User: Which surface does this minibinder cover? The target is a cytoplasmic protein from Lactobacillales, possibly just one domain of it.

Target sequence: MKNKNVINYFKQVHADKVEYNKQMARLKELPADYQVVYKEVQKFLWEFTAGDGMDMLPPMLELLDFFEEGATNNIPVLQLVGEDVGSFAENTLHEMQAKTRINELKRKMNERIVKKINN

Starting binder sequence: SEIRRLADDVIQRGTRDLGEAWAVLNRVVVEGERDPALAPEASELARQLTPFIMRLRRELKEAREARGEA

Structure prediction before any mutation:
């Protein structure tokens, strides 16, 4: 029980590091302007989410996927996100916060249902 | 079945429209870079098109995942 929780924690930390390294490797293949903006958005989000328990890997993966499509279509990064990158980052933060809240509420609902049906 | 084929056709059409939207965005950017008189209008159009492309992209991805497609 306690040993299983500790083992699962270390497995999750390792998996997150592997996923992060994969995302950084993909980022390095993008044009330099894309890399600069991605890292600035990541830095912005980390300052607001540090210690809050929000998982940044999924939303940053979505951003990476979008940036890869933009680069494939030869769009300069500031035309893709707009010259006000701060506003783009703020919108990204708001979307991430909304998803986190919705997912938490869904998780709690599912937990209550399982508990009631099994008891 | 015929209904499944029709649904697949709609999603395939949406995917083509997304590709065309990316191509239009590229064209707008290129024209703005070539002609300084068009640059402000091109930037504004790009600003308008990118949120639409983002929404369409997300909706198609979700639709494909709901049907079990990659």
């Amino acid at each position: 029980m306690k040993n299983k929780n500790v083992i699962n924690y270390f497995k999750q930390v390792h998996a997150d590091k592997v996923e992060y390294n994969k995302q950084m490797a993909r980022l390095k293949e993008l044009p330099a302007d894309y890399q600069v903006v991605y890292k600035e958005v990541q830095k912005f989000l980390w300052e607001f989410t540090a210690g809050d328990g929000m998982d940044m890997l999924p939303p940053m993966l979505e951003l990476l996927d979008f940036f890869e499509e933009g680069a494939t279509n030869n769009i300069p990064v500031l035309q893709l996100v707009g010259e006000d990158v701060g506003s783009f980052a703020e919108n990204t933060l708001h979307e991430m916060q909304a998803k986190t809240r919705i997912n938490e509420l869904k998780r709690k609902m599912n937990e209550r249902i399982v508990k009631k049906i099994n008891n | 079945s015929e209904i499944r084929r029709l649904a697949d056709d709609v999603i395939q059409r949406g995917t083509r429209d997304l590709g065309e939207a990316w191509a239009v965005l590229n064209r707008v950017v290129v024209e703005g870079e070539r002609d300084p008189a068009l640059a402000p209008e091109a930037s504004e159009l790009a600003r308008q098109l990118t949120p639409f492309i983002m929404r369409l992209r997300r909706e198609l991805k979700e639709a494909r995942e709901a049907r079990g497609e990659a």

Expert: The 70-residue binder lays its second and third helices across a patch of target helix and loop. There the target offers hydrophobic Phe66, Ile75 and Leu80, polar Asn73 and Gln79, and acidic Asp65, Glu69 and Glu95. Every structure and binding effect described here is computed, not measured.

User: The first step makes p.Leu25Ala and p.Arg57Leu in the binder. What happens?

Expert: Leu25, on helix 2, rests against the target's Ile75. Arg57, on helix 3, lies over the target's Asp65 and Phe66 and forms a salt bridge with its Glu69. Predicted affinity falls sharply, and the starting design remains the incumbent, the best so far. The variant cannot be placed reliably on the target. Losing hydrophobic contact or the charge pair could be responsible.

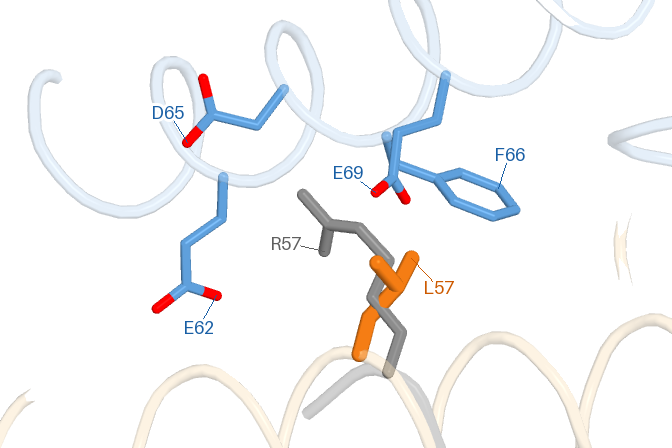
The p.Arg57Leu substitution is overlaid on the earlier pose near target Asp65, Phe66 and Glu69, with the old side chain gray, the new one orange and target residues blue. In every panel, a dashed line is a polar contact in that particular model; only those that persist from model to model count as bonds in the text.

User: What about p.Trp22Arg?

Expert: Trp22, on helix 2, spreads across the target's Phe66, Glu69, Gly70, Asn73, Ile75 and Leu80. The substitution brings a large fall in predicted affinity. No dependable binding arrangement emerges, suggesting that nothing in this version of the binder makes up for losing the broad ring.

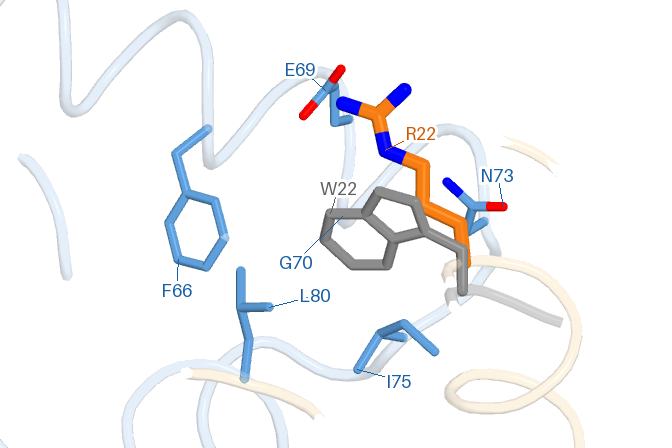
Here p.Trp22Arg is laid onto the earlier pose among target Phe66, Glu69, Ile75 and Leu80.

User: And p.Asn26Gln with p.Met54Gln?

Expert: Asn26, on helix 2, hydrogen bonds to the backbone of the target's Asn73, while Met54, on helix 3, meets the target's Phe66. Predicted affinity is about level, so neither substitution is kept. Gln26 leans on the target's Ile75 instead of making that bond, Gln54 still meets Phe66, and binder Arg57 leaves target Asp65. The gains and losses may roughly cancel.

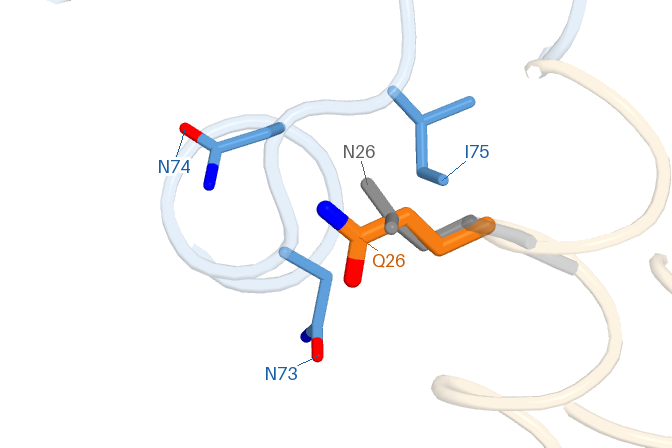
The p.Asn26Gln substitution appears beside target Asn73, Asn74 and Ile75.

User: How does p.Lys61Tyr fare?

Expert: Lys61, on helix 3, only grazes the target's Asp65. Predicted affinity rises greatly, and this variant becomes the incumbent. Tyr61 has no persistent contact with the target, so the contacts do not explain the gain.

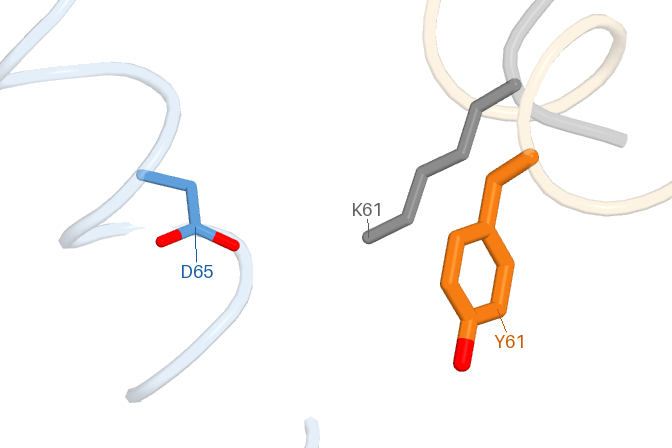
The p.Lys61Tyr substitution is shown with target Asp65.

User: What follows from p.Trp22Thr plus p.Met54Pro?

Expert: In the incumbent, Trp22 covers the same patch and also hydrogen bonds to the target's Glu69, and Met54 sits against the target's Phe66. Predicted affinity falls steeply, and the variant has no trustworthy pose. Threonine covers much less surface than tryptophan, and proline tends to disrupt helices, so either could be the cause.

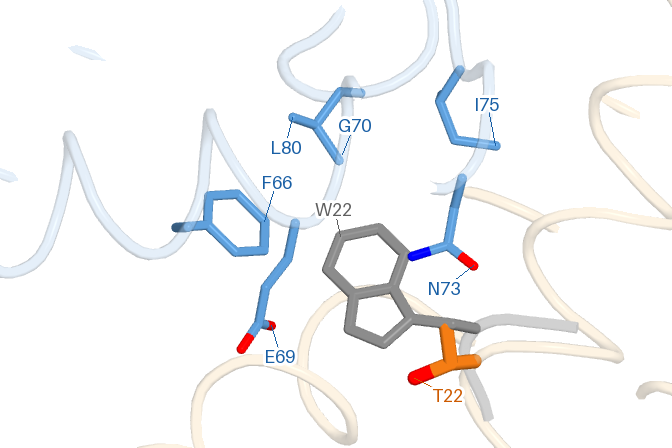
An overlay on the earlier pose shows p.Trp22Thr near target Phe66, Glu69, Asn73 and Ile75.

User: The next step pairs p.Leu18Val with p.Val29Ala. What does it do?

Expert: Both lie on helix 2, where Leu18 brushes the target's Glu69 and Val29 nestles against its Ile75 and Gln79. The pair makes predicted affinity fall far below the incumbent's. Val18 still brushes Glu69, while Ala29 keeps Gln79 but no longer reaches Ile75. That missing hydrophobic contact is a plausible cause, though neither substitution is tested alone.

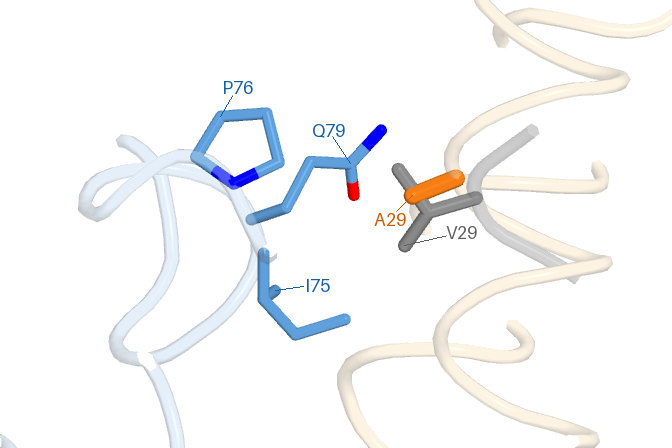
The p.Val29Ala substitution is drawn with target Ile75, Pro76 and Gln79.

User: What does p.Ala46Val do?

Expert: Ala46, on helix 3, just reaches the target's Gln79. Predicted affinity falls heavily. Val46 meets the target's Leu80, binder Ile53 gains target Phe66, and binder Met54 gains target Leu63 and Phe88. However, binder Trp22 and Leu25 both lose the target's Ile75, and Trp22 also loses its Asn73. In this setting, helix 3 seems to gain contact at the expense of helix 2.

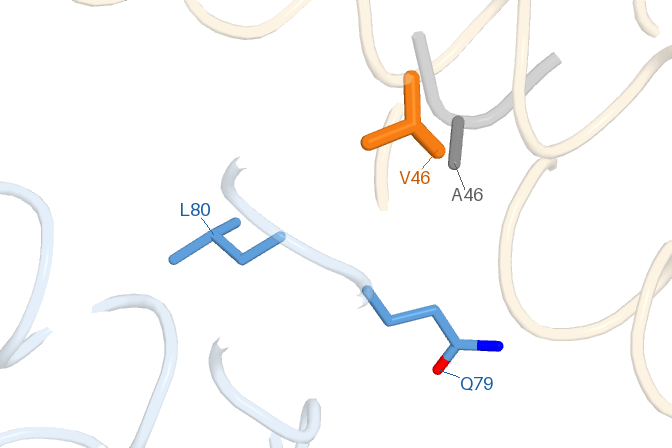
The p.Ala46Val substitution appears with target Gln79 and Leu80.

User: And p.Glu33Arg?

Expert: Glu33, on helix 2, makes glancing contact with the target's Pro76. There is a large fall in predicted affinity. Arg33 touches Pro76 just as lightly, so the contacts leave unexplained why this incumbent tolerates the charge reversal so poorly.

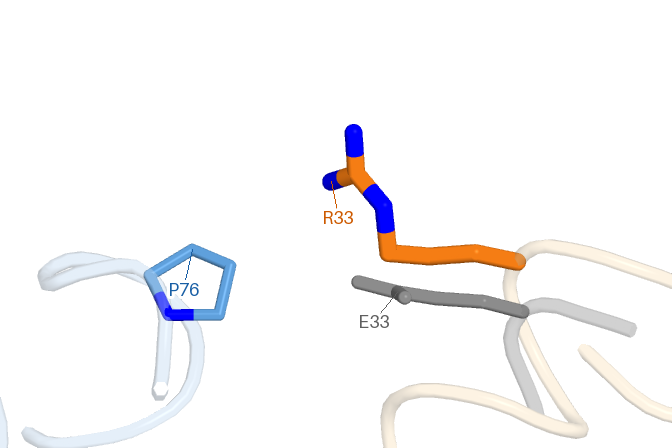
The p.Glu33Arg substitution is shown beside target Pro76.

User: How about p.Arg47Tyr?

Expert: Arg47, on helix 3, has no lasting target contact in this incumbent. With tyrosine there, predicted affinity falls sharply. Tyr47 merely skims the target's Gly82, which offers no clear reason for the loss.

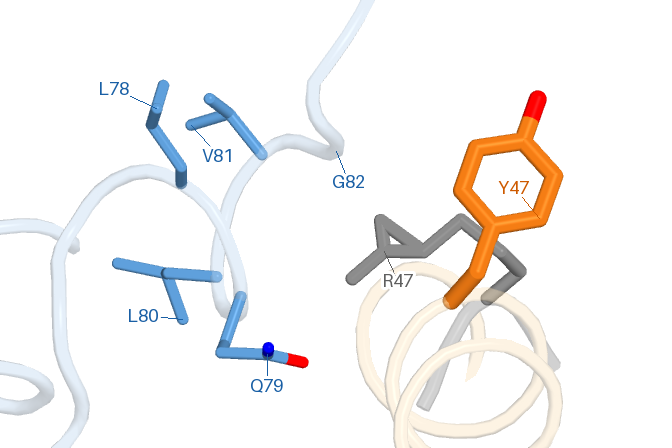
The p.Arg47Tyr substitution is drawn with the target stretch from Leu78 to Gly82.

User: What comes of p.Leu25Ile with p.Asn26Ser?

Expert: Both old residues lie against the target's Ile75, and Asn26 also bonds to the backbone of its Asn73. Predicted affinity falls. Ile25 retains Ile75, but Ser26 loses the bond and only grazes those target residues. Binder Ile53 and Met54 pick up target Phe66 and Phe88, respectively. Serine may be too short to reach the backbone, although the isoleucine could also contribute.

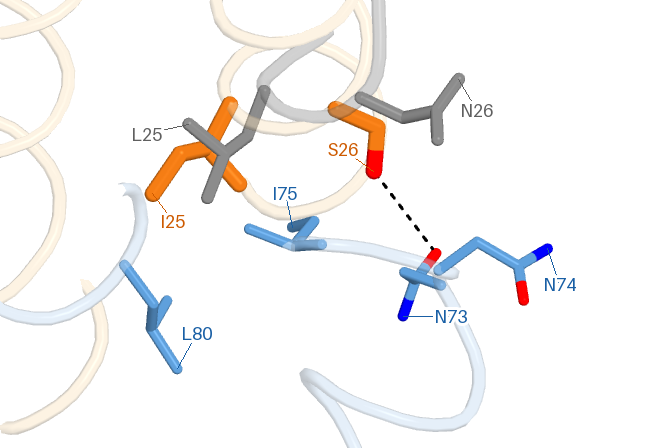
Both p.Asn26Ser and p.Leu25Ile appear with target Asn73, Asn74, Ile75 and Leu80.

User: And p.Trp22Tyr together with p.Arg58Tyr?

Expert: Trp22 spans the patch around the target's Phe66 and Ile75 and bonds to its Glu69. Arg58, on helix 3, forms salt bridges with the target's Glu62 and Glu95. Predicted affinity falls a long way, and the binder's placement becomes uncertain. The smaller ring at 22 and the missing positive charge at 58 are both candidate causes.

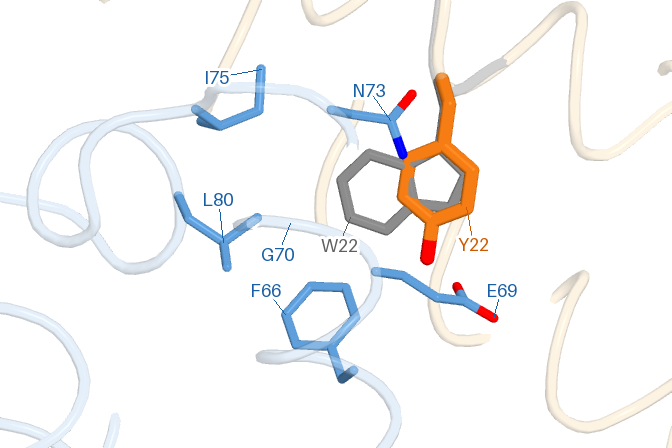
The earlier pose carries an overlay of p.Trp22Tyr near target Phe66, Glu69, Ile75 and Leu80.

User: What happens when p.Ala46Val comes with p.Thr50Val?

Expert: Ala46 lightly touches the target's Gln79. Thr50, a turn along helix 3, contacts the target's Phe66 and Leu80 and hydrogen bonds to the Leu80 backbone. Predicted affinity rises, and both substitutions join Tyr61 in the incumbent. Val46 only brushes Gln79, while Val50 rests on Leu80 without the bond or the Phe66 contact. Since Val46 alone is unfavorable, replacing threonine's hydroxyl with a methyl probably helps, either by suiting the hydrophobic leucine or by accommodating Val46.

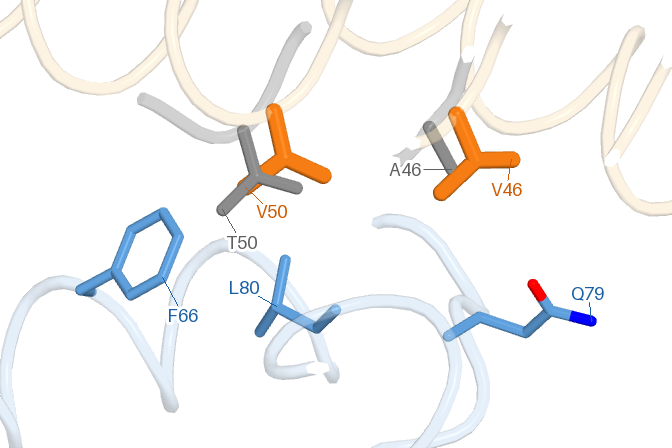
Both p.Thr50Val and p.Ala46Val are shown with target Phe66, Gln79 and Leu80.

User: What about combining p.Trp22Arg and p.Glu33Arg?

Expert: Trp22 still covers its broad patch and bonds to the target's Glu69, and Glu33 skims the target's Pro76. Predicted affinity falls steeply. The binder shifts, leaving Arg22 in faint contact with target Glu69 and Asn73, and Arg33 against Pro76. Binder Leu25 gains target Asn73, and binder Val29 gains target Ile75 and a backbone hydrogen bond to Gln79. Meanwhile the binder's Asn26 loses its bond to Asn73, its Val50 leaves target Leu80, and its Arg57 leaves target Phe66. These losses, added to that of the ring, may outweigh the gains.

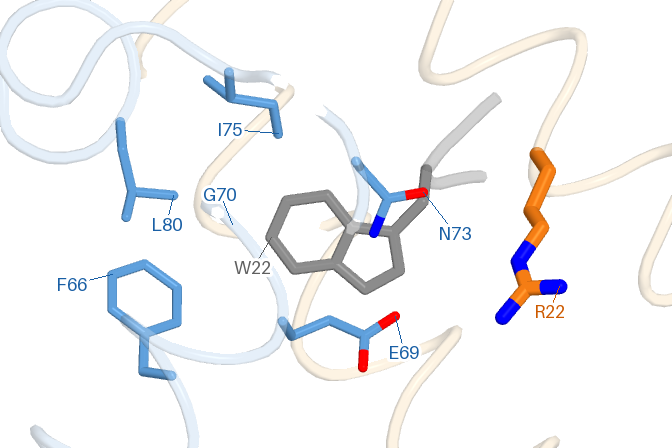
The p.Trp22Arg substitution appears with target Phe66, Glu69, Asn73 and Ile75.

User: How does p.Val46Ser turn out?

Expert: Val46 has only marginal contact with the target's Gln79. A large fall in predicted affinity follows. Ser46 makes the same marginal contact, so the contacts give no explanation.

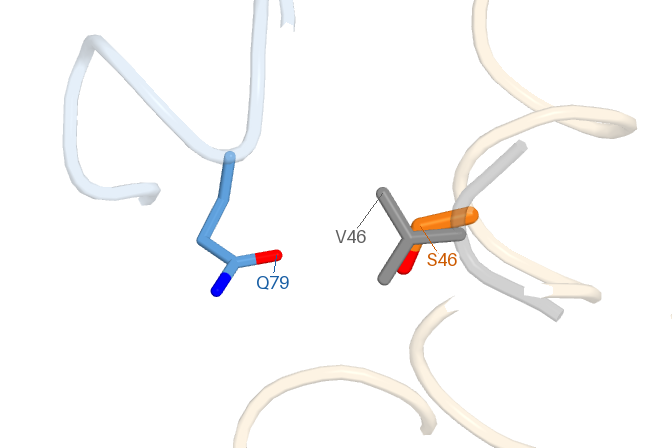
The p.Val46Ser substitution is drawn beside target Gln79.

User: And p.Glu33Arg alone, on this incumbent?

Expert: Glu33 again sits at the edge of the target's Pro76. Predicted affinity hardly moves, and the incumbent keeps its glutamate. Arg33 grazes Pro76 in the same way. Its earlier cost apparently depends on the surrounding sequence, and the loss when it accompanies Arg22 now points to Arg22 or to that pairing.

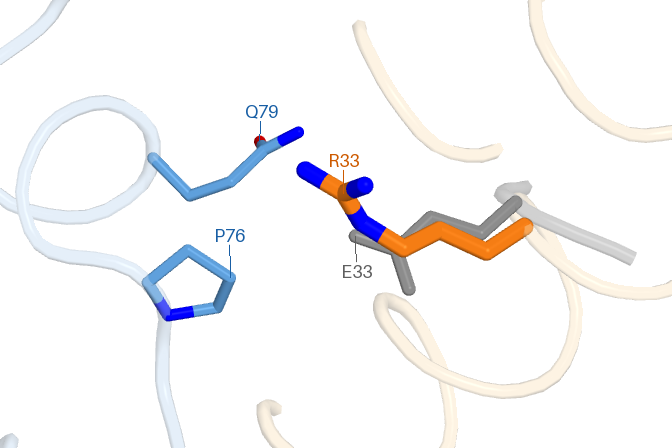
The p.Glu33Arg substitution appears with target Pro76 and Gln79.

User: What does p.Trp22Arg do alongside p.Asn26Gln?

Expert: Trp22 lies across the target's Phe66, Glu69, Gly70, Asn73, Ile75 and Leu80, and Asn26 bonds to the Asn73 backbone. Predicted affinity rises, making this the incumbent. The binder shifts again, with Arg22 just reaching Glu69 and Asn73. Binder Leu25 gains Asn73, and binder Val29 gains Ile75 and the backbone bond to target Gln79. The binder's Val50 leaves Leu80, its Arg57 leaves Phe66, and its Arg58 loses the salt bridge to target Glu95.

This time, though, the bond to the Asn73 backbone survives, through Gln26. Glutamine is one methylene longer than asparagine and may span the gap in the shifted pose. That would fit the poor showing of both Arg22 variants that retain Asn26, but the credit belongs to the pair.

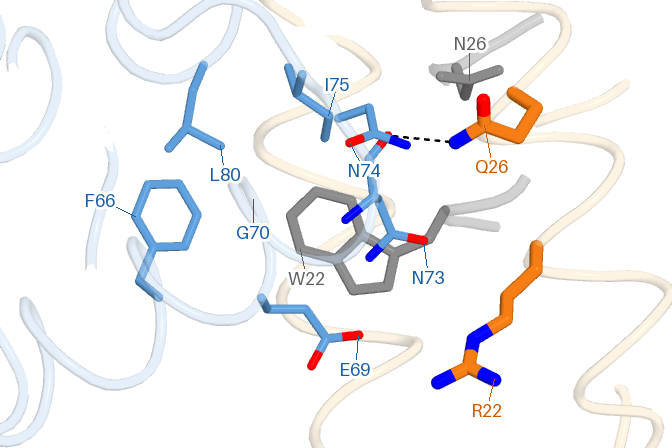
Both p.Trp22Arg and p.Asn26Gln are drawn with target Phe66, Glu69, Asn73 and Ile75.

User: What about p.Gly32Tyr?

Expert: Gly32, on helix 2, scarcely meets the target's Gln79. Predicted affinity falls sharply. Tyr32 presses against Gln79, but binder Glu33 loses its contact with target Pro76, and binder Arg47 loses a hydrogen bond it makes in the incumbent to the target's Leu80 backbone. The bulky ring may wedge these neighboring contacts apart.

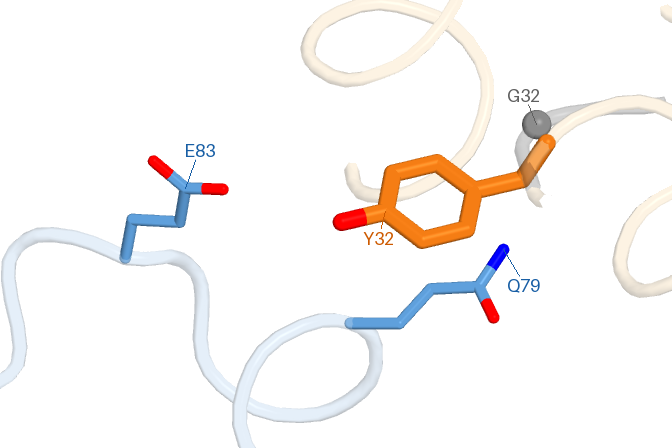
The p.Gly32Tyr substitution is shown with target Gln79 and Glu83.

User: Which design is best overall?

Expert: It is the incumbent carrying p.Trp22Arg, p.Asn26Gln, p.Ala46Val, p.Thr50Val and p.Lys61Tyr. Its predicted affinity is far above the starting design's, and its interface is modelled with confidence.

Its sequence is: SEIRRLADDVIQRGTRDLGEARAVLQRVVVEGERDPALAPEASELVRQLVPFIMRLRRELYEAREARGEA

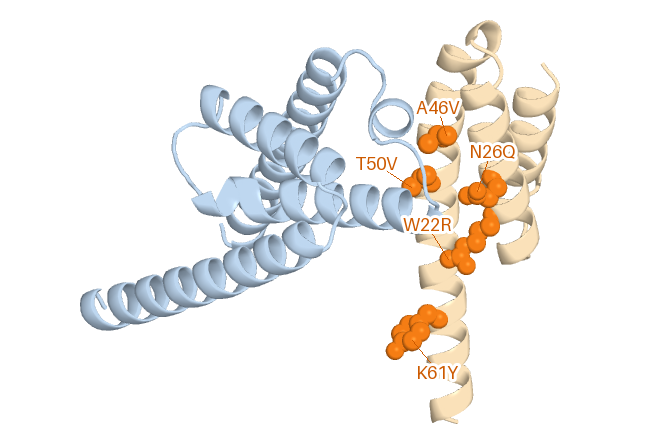
The whole final complex shows the target in pale blue, the binder in pale orange and side chains that differ from the start as orange spheres.

User: So what does this target want from a binder?

Expert: The predictions favor hydrophobic side chains over the target's nonpolar patches: binder Leu25, Val29 and Val46 around target Ile75, and binder Val50, Pro51 and Met54 around target Phe66. They also favor polar side chains that reach the target's backbone, with binder Gln26 bonding to Asn73, Ser43 to Gln79, and Arg47 to Leu80 and Val81. Binder Arg57 supplies a positive partner for target Glu69, and binder Glu33 rests on target Pro76. Tyrosine is favored at binder position 61, for reasons the contacts do not reveal.

Some preferences in the binder come in pairs. Position 22 favors tryptophan unless arginine arrives with Gln26, and valine improves on alanine at 46 only alongside Val50. The predictions argue against tyrosine at 32 or 47 and serine at 46. Less certainly, because the evidence comes from paired substitutions, they also argue against shortening 25, 26 or 29, placing proline at 54, and removing the positive charge at 57 or 58.